Researcher: The target is the ribonuclease P protein component from a Clostridiales bacterium: MGGWGRALQRQYRLGPDRQFRYVYRRGCRVSGKDITLLYVRSRQKRVGFSVSKKVGGAVVRNRTKRLLREVFRPRMADLPNGLYVVIARPGLPSQTFLQLSQNVDGLLQKLIRTQSAEPRRDQGSRNP

The starting binder is a nanobody: EVQLVESGGGLVQAGGSLRLSCVASGIGANLNNMAWYRQPPGNERDWVATISRFGTSYADSVKGRFTVSRDNAKNTLYLQMNSLEPEDTATYYCWDINRDIWGQGTLVTVSS

Co-folded model of the target and the binder:
């Protein structure tokens, strides 16, 4: 079972449930075809995948996570630093790899455009 | 470590054109996710354009007149500004979104 089964390097994995909850609470939301992306600025660069039960049964959901990891893996170096939650919606499993890749590129341009409109004001330290 | 230096600003008459450059230098410098902002005199910075591997985006006020591009071999980001209007008068800044690093700015003055 080749090395391709590990879709995402450990350094890019979103951590425990509290990081997911943090992103759900604080995250900027950007939506595309069958995908919603939540993003919080951070010096870390981590991504987690959430696949709704509406997408399908366990086999379909696991396959969907694998597909998303493969689409995101080559793109991670090009993303802004931050914590990401990728939410798969119904319909995503019927997309081809090429269709999903194109939709993810559009989604990521939307995110970067949104983040371009709100530069960080306190990236540096405040009076400690 | 990474520094951004804008250039190409100046005085130009309305209807004219300018091309701004933003050179990224330092270890690890790249132009993966970059934006142009401008700050009109006495006002806050306004977003102008964004370029990434995934595409480009423009503020409505500059669409069709401004074009953002980059030359990765030279680590240089460009903003081609055509059909300039007095309302385009501002200090223009490039911004490295990934690193949250700004250049020092270059002043563009558009006279009527």
């Amino acid at each position: 079972m080749g090395g391709w089964g590990r879709a995402l390097q450990r350094q890019y994995r979103l951590g425990p449930d509290r990081q997911f909850r943090y992103v759900y609470r604080r995250g900027c939301r950007v939506s595309g075809k069958d995908i919603t992306l939540l993003y919080v600025r951070s010096r870390q660069k981590r991504v987690g995948f959430s696949v709704s039960k509406k997408v399908g049964g366990a086999v379909v959901r696991n396959r969907t996570k694998r597909l998303l990891r493969e689409v995101f893996r080559p793109r991670m170096a090009d993303l802004p630093n931050g914590l990401y939650v990728v939410i798969a919606r119904p319909g995503l499993p019927s997309q081809t790899f090429l269709q999903l890749s194109q939709n993810v590129d559009g989604l990521l341009q939307k995110l970067i455009r949104t983040q371009s409109a709100e530069p960080r004001r306190d990236q540096g330290s405040r009076n400690p | 470590e990474v520094q951004l230096v804008e250039s190409g600003g100046g005085l130009v008459q309305a209807g004219g054109s300018l091309r701004l450059s933003c050179v990224a230098s330092g270890i690890g410098a790249n132009l993966n996710n970059m934006a142009w902002y401008r700050q009109p005199p006495g006002n806050e910075r306004d977003w102008v354009a964004t370029i990434s591997r995934f595409g480009t985006s423009y503020a409505d006020s500059v669409k069709g007149r401004f074009t953002v591009s980059r030359d990765n071999a030279k680590n240089t980001l460009y903003l081609q500004m055509n059909s300039l209007e007095p309302e385009d008068t501002a200090t223009y800044y490039c911004w490295d979104i990934n690193r949250d690093i700004w250049g020092q700015g270059t002043l563009v003055t558009v006279s009527s």

How does it sit on the target?

Modeller: The structures and outcomes here are all computed, with no lab measurement behind them. Numbering is sequential along each chain.

The binder's CDR2 lies against a helical surface. Its Phe54 nestles among target residues that include Leu79, Leu108 and Ile112, and its Arg53 forms a salt bridge with target Asp78. In CDR1, Asn32 and Asn33 hydrogen-bond to that same aspartate. CDR3 reaches target Pro80 and Arg120, while the framework aromatics Tyr37, Trp47 and Trp102 cover the stretch from target Arg113 to Pro119.

Researcher: Is predicted binding lower or higher after the mutation N33H?

Modeller: Much lower. In CDR1, Asn33 hydrogen-bonds to the backbone of target Asp78 and rests against target Pro80. The histidine candidate has no reliable pose, so I can only infer that a rigid, polar ring fits this spot poorly. The starting design remains the parent sequence, the one on which mutations are made.

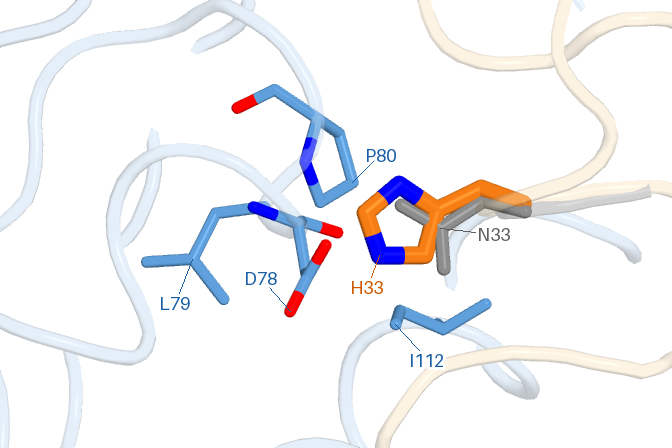
N33H overlaid on the earlier pose near target Asp78, Pro80 and Ile112, with the old side chain gray, the new one orange and target residues blue. Only one of the repeated predictions is pictured each time, with dashes for its possible hydrogen bonds; a bond that most other predictions lack is treated as absent in the text.

Researcher: How would binding shift if the binder took on T50H, R53F, F54L and N98H together?

Modeller: It would likely weaken sharply, so the parent sequence stays. In CDR2, Thr50 hydrogen-bonds to target Ser116, Arg53 pairs with target Asp78, and Phe54 covers the hydrophobic patch. In CDR3, Asn98 touches target Pro80. The candidate cannot be placed with confidence. Losing a salt bridge and shrinking residue 54 could both hurt, but no single mutation can be blamed.

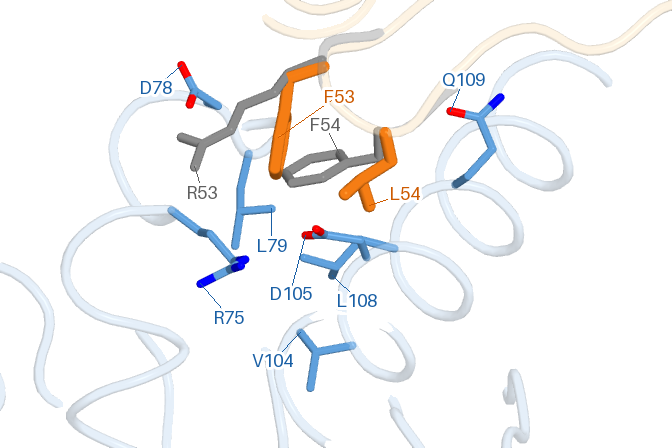
F54L and R53F overlaid on the earlier pose near target Arg75, Asp78 and Leu108.

Researcher: Does F54Y improve complementarity at the interface?

Modeller: Yes, predicted binding improves. Tyr54 keeps the ring against target Asp105, Leu108 and Gln109 and adds a hydrogen bond to Asp105. Phenylalanine's contacts with target Arg75, Asp78, Leu79 and Ile112 drop away, as does binder Trp47's contact with target Arg113. The hydroxyl probably suits a hydrophobic patch with an acidic rim. F54Y enters the parent sequence.

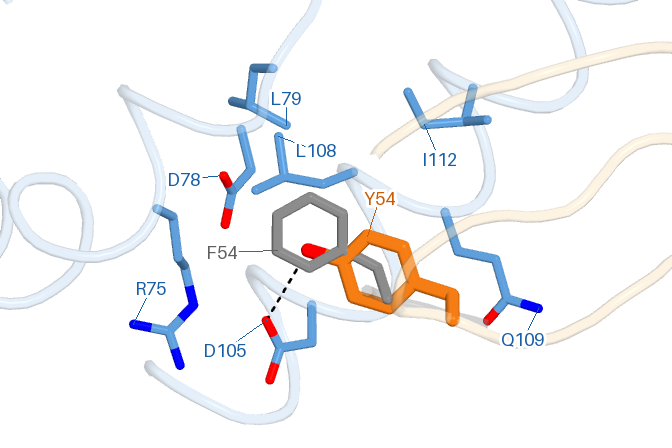
F54Y among target Asp105, Leu108, Gln109 and Ile112.

Researcher: Is binding lower or higher after Y54H?

Modeller: It is predicted to be far lower, with no dependable pose. Histidine can hydrogen-bond too, but it is shorter and more polar than tyrosine. It may be unable to reach target Asp105 while also covering Leu108 and Gln109. The binder keeps Tyr54.

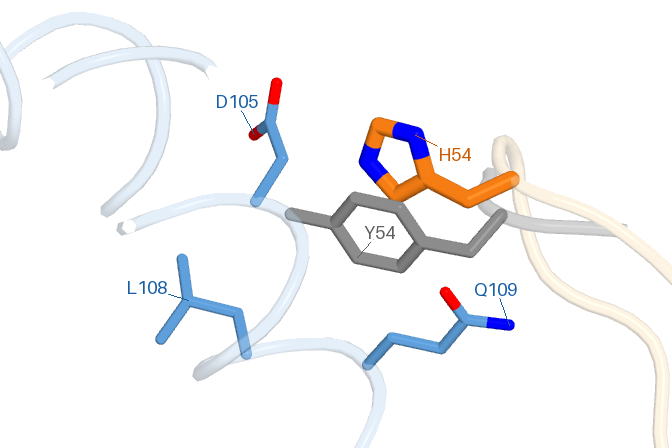
Y54H overlaid on the earlier pose beside target Asp105, Leu108 and Gln109.

Researcher: What would N32D do to binding?

Modeller: It would likely weaken it greatly. Asn32 in CDR1 hydrogen-bonds to target Asp78. The candidate's placement is uncertain, but swapping an amide for a carboxylate removes a hydrogen-bond donor and would bring two negative charges together, a plausible cause. Asn32 stays.

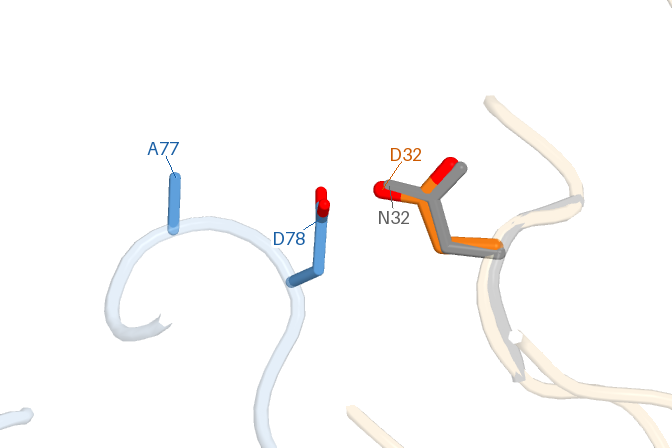
N32D overlaid on the earlier pose beside target Ala77 and Asp78.

Researcher: Does M34A improve the fit with the target?

Modeller: Yes, modelled binding improves. Neither methionine nor alanine at this CDR1 position touches the target consistently, so direct contacts don't explain the gain. Binder Asn98 does pick up a contact with target Leu79, which may reflect a small adjustment of the loops. M34A joins F54Y in the parent sequence.

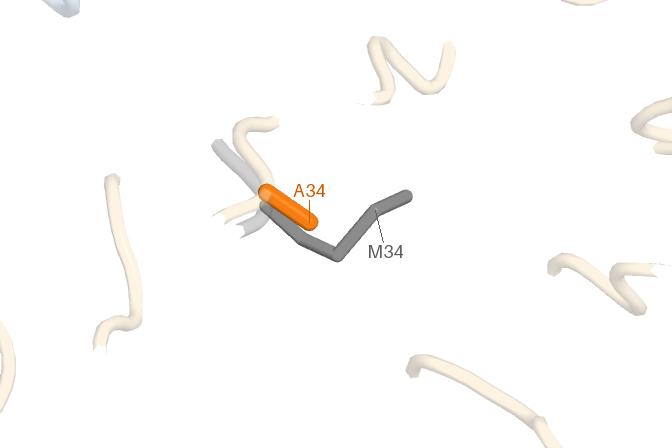
M34A, with no target residue close enough to be drawn.

Researcher: Is binding lower or higher with S52F?

Modeller: Much lower, by prediction. Ser52 in CDR2 sits against target Ile112, and the phenylalanine candidate finds no convincing pose. A hydrophobic neighbour might seem to invite a ring, but there is probably too little room against the helix. The serine is retained.

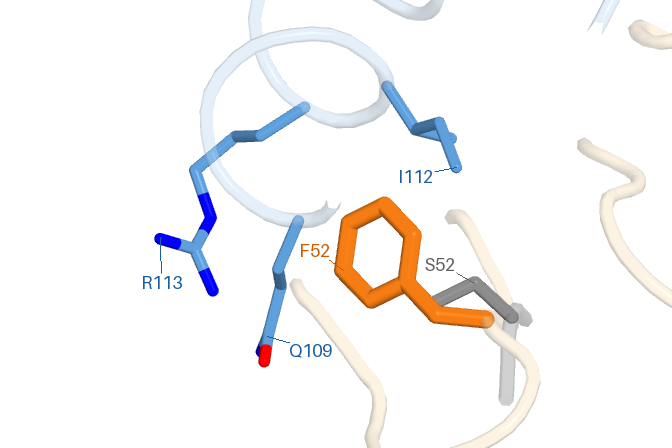
S52F near target Gln109, Ile112 and Arg113.

Researcher: How would binding shift with N98M?

Modeller: It would probably fall steeply. In this parent sequence, Asn98 of CDR3 hydrogen-bonds to the backbone of target Asp78, lies against Leu79 and Pro80, and pairs backbone to backbone with target Asn81. Methionine gives no trustworthy pose. Its longer, nonpolar side chain presumably cannot replace an amide beside exposed backbone, and Asn98 stays.

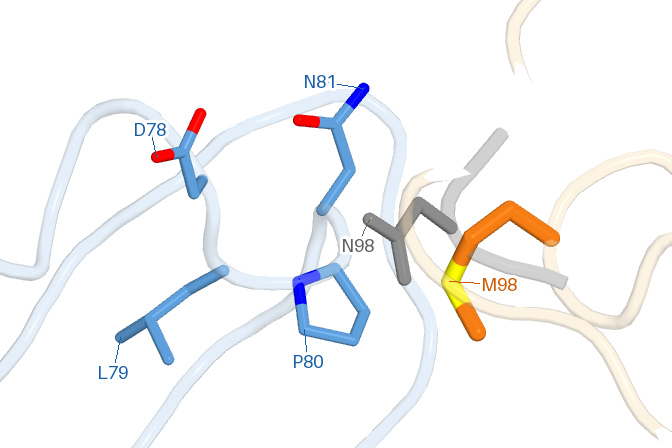
N98M beside target Asp78, Leu79, Pro80 and Asn81.

Researcher: Does W95E make the interface more complementary?

Modeller: No, predicted binding worsens greatly. Trp95 in CDR3 spreads across target Arg41, Gln115, Ser116 and Pro119, and the glutamate candidate has no settled position. My inference is that, with the rest of the loop unchanged, a charge cannot make up for that broad packing. The mutation is dropped.

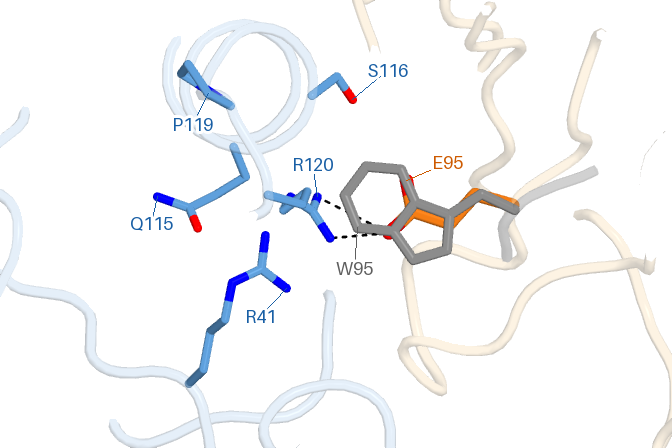
W95E near target Arg41, Gln115, Ser116, Pro119 and Arg120.

Researcher: Is binding lower or higher after T50I, I97P, R99Y and D100N together?

Modeller: Far lower in the prediction, and the pose is unresolved. Binder Thr50 and Ile97 both contact target Ser116, while Arg99 and Asp100 in CDR3 only graze target Asn81 and Arg120, respectively. Isoleucine lacks threonine's hydrogen-bonding hydroxyl, and proline could distort CDR3, but the effects cannot be separated. None is carried forward.

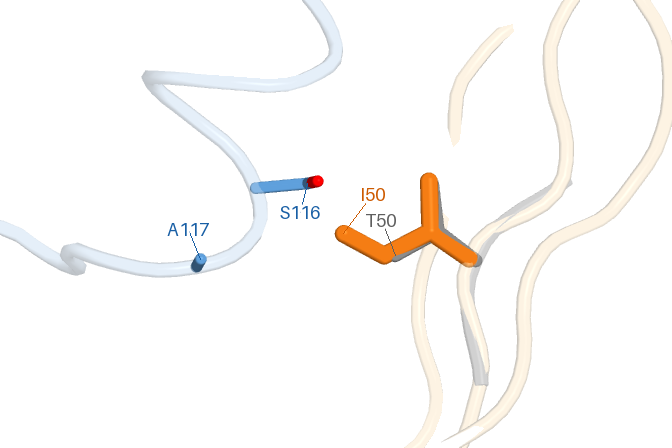
T50I overlaid on the earlier pose beside target Ser116 and Ala117.

Researcher: How would binding respond to D100L alone?

Modeller: It would likely weaken a great deal, so the parent sequence is unchanged. Binder Asp100 only brushes target Arg120, and the leucine candidate cannot be reliably placed. The contacts don't explain so large a loss.

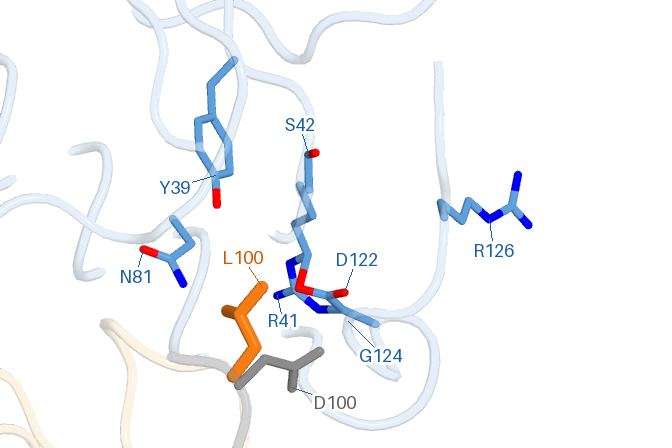
D100L near target Arg41, Ser42, Asn81 and Asp122.

Researcher: Does S57D improve complementarity?

Modeller: Yes, binding is expected to improve. Ser57 in CDR2 has no steady partner in this parent sequence, whereas Asp57 lies against target Arg113 and forms a salt bridge with it. A short acidic side chain appears well placed to meet that helix's positive charge. S57D is carried forward with F54Y and M34A.

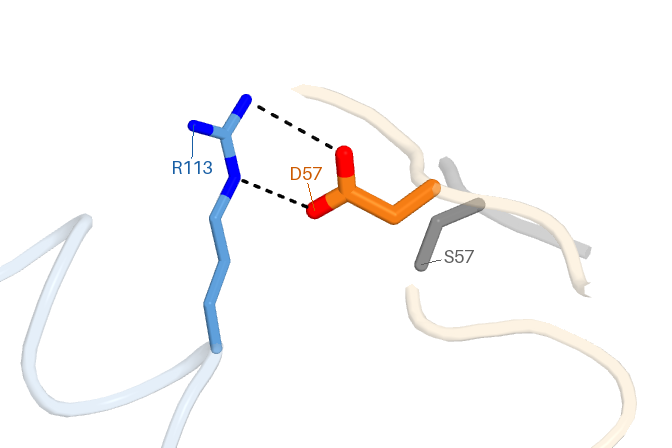
S57D beside target Arg113.

Researcher: Is binding lower or higher after D100W?

Modeller: Lower, as modelled. Binder Asp100 now has no consistent contact, while Trp100 reaches target Arg41, Ser42 and Asn81, and binder Ile97 gains target Gln115. However, binder Trp95 loses target Gln115 and Ser116, and binder Asp57 loses its packing against target Arg113. The new ring may disturb more than it adds, and this candidate is set aside.

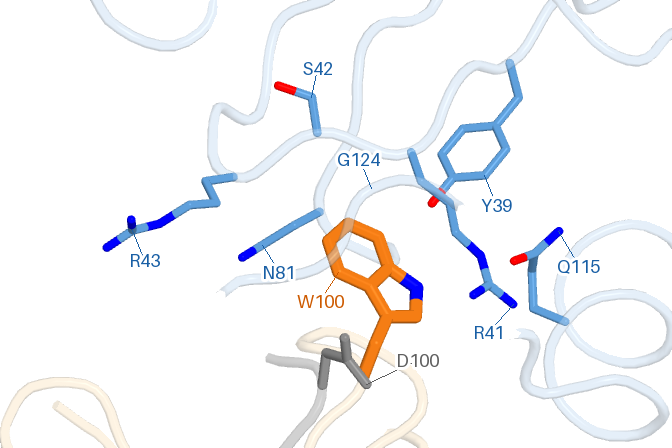
D100W near target Arg41, Ser42, Asn81 and Gln115.

Researcher: How would binding shift if the binder took on N33K?

Modeller: It would probably weaken severely. Binder Asn33 hydrogen-bonds to the backbone of target Asp78 and now touches target Ile112. There is no credible pose for lysine, but a long, charged side chain may be ill suited to these largely nonpolar surroundings, even with an aspartate nearby. The parent sequence stands.

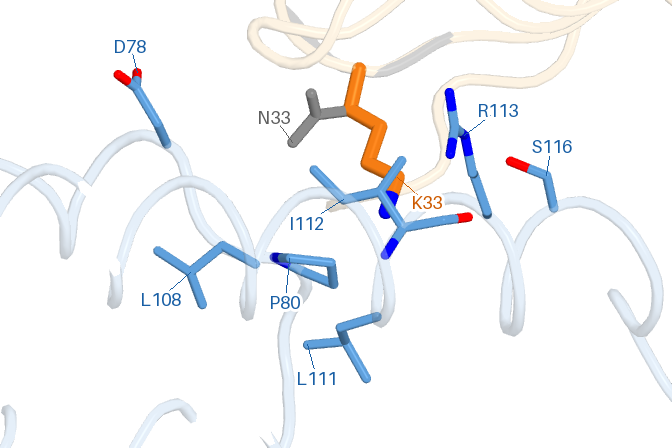
N33K overlaid on the earlier pose near target Asp78, Pro80, Leu108 and Ile112.

Researcher: Does N30G improve the interface?

Modeller: No, predicted binding is essentially unchanged. Neither asparagine nor glycine at this CDR1 position holds a target contact. The hydrogen bond from binder Asn32 to target Asp78 disappears at little apparent cost, which suggests that N32D suffers more from its charge than from losing that bond. N30G is not adopted.

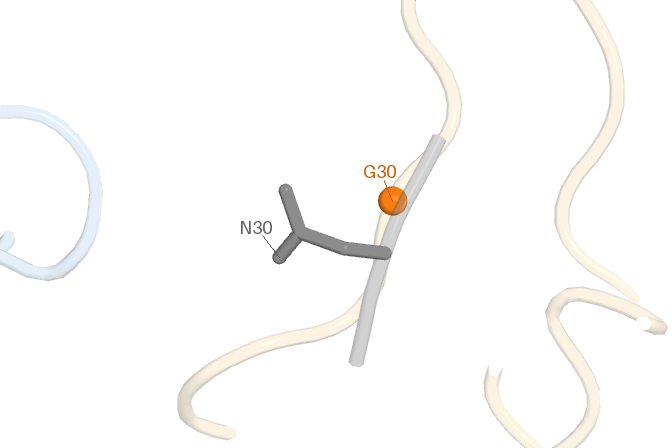
N30G, with no target residue near enough to be shown.

Researcher: Is binding lower or higher after N33L, W95D, I97F and D100W together?

Modeller: It is predicted to be higher, and all four enter the parent sequence. The pose shifts. Binder Leu33 gives up asparagine's hydrogen bond and nestles against target Leu79, Pro80 and Ile112. Binder Asp95 trades tryptophan's packing for a salt bridge with target Arg120. Phe97 covers target Pro80, Gln115 and Ser116, where isoleucine meets only Ser116. Trp100, replacing an unengaged aspartate, lies on target Ser42, Arg43 and Ser125.

Elsewhere, binder Trp47 and Arg53 gain packing against target Ser116 and Asp78, respectively, and binder Asn98 gains a hydrogen bond to the backbone of target Asn81. Binder Thr50, Ser52 and Asp57 lose their respective packing against target Ser116, Ile112 and Arg113.

No one mutation earns the credit. Since D100W and an acidic residue at binder position 95 each fare worse alone, the changes may depend on one another, perhaps because removing Trp95 lets the new rings settle.

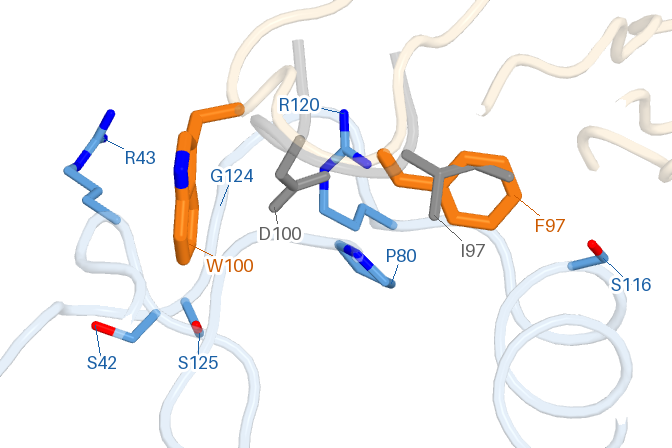
D100W and I97F near target Ser42, Arg43, Pro80 and Ser116, with the old binder overlaid on the new pose.

Researcher: How would binding shift with T50E?

Modeller: It would likely weaken. Like Thr50, binder Glu50 hydrogen-bonds to target Ser116, and it adds a salt bridge with target Arg113. Binder Phe97 also gains target Ile112, and the backbone of binder Arg99 bonds to target Arg41. These added contacts don't explain the decline. Partly burying a charge near the binder's own Asp57 is one possible cost. Thr50 stays.

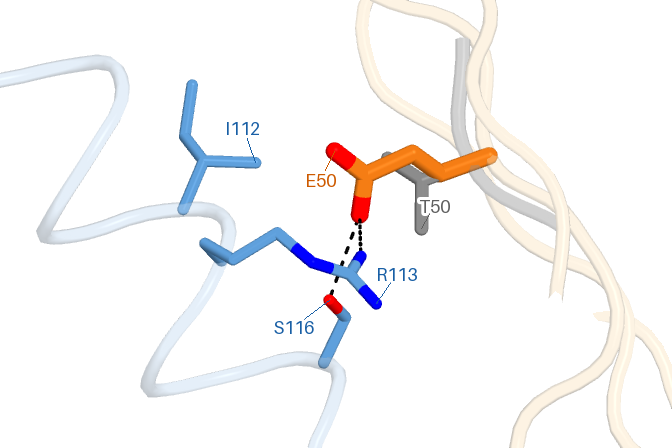
T50E beside target Ile112, Arg113 and Ser116.

Researcher: Which design comes out best overall?

Modeller: The one carrying N33L, M34A, F54Y, S57D, W95D, I97F and D100W. Its interface is confidently modelled, and its predicted binding is far better than the starting design's. Its sequence is: EVQLVESGGGLVQAGGSLRLSCVASGIGANLNLAAWYRQPPGNERDWVATISRYGTDYADSVKGRFTVSRDNAKNTLYLQMNSLEPEDTATYYCDDFNRWIWGQGTLVTVSS

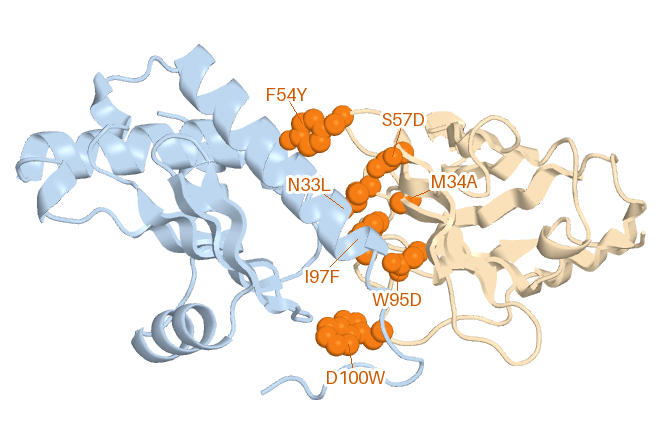
The whole final complex, with the target pale blue, the binder pale orange and side chains that differ from the start as orange spheres.

Researcher: So what does this target want from a binder?

Modeller: The predictions favor a tyrosine at binder position 54, covering target Leu108 and Ile112 while bonding to Asp105. Around it they favor matched charges: binder Arg53 with target Asp78, and binder Asp57 with target Arg113. Compact polar side chains suit the hydrogen-bonding sites, with binder Asn32 at target Asp78, Thr50 at target Ser116 and Asn98 at the backbone of target Asn81.

The binder's hydrophobic Leu33, acidic Asp95 and aromatic Phe97 and Trp100 are supported as a set, and a small residue at 34 seems to help indirectly. The framework contributes too, through Tyr37 and Trp47 at target Ser116, and Arg45 and Trp102 at target Asp122.

On the binder, the predictions disfavor an acid at 32 or 50, histidine or lysine at 33, a bulky ring at 52, histidine at 54 and methionine at 98. They also disfavor the lone mutations W95E, D100L and D100W, and reward changes at those positions only as part of the wider remodelling of CDR3 and position 33.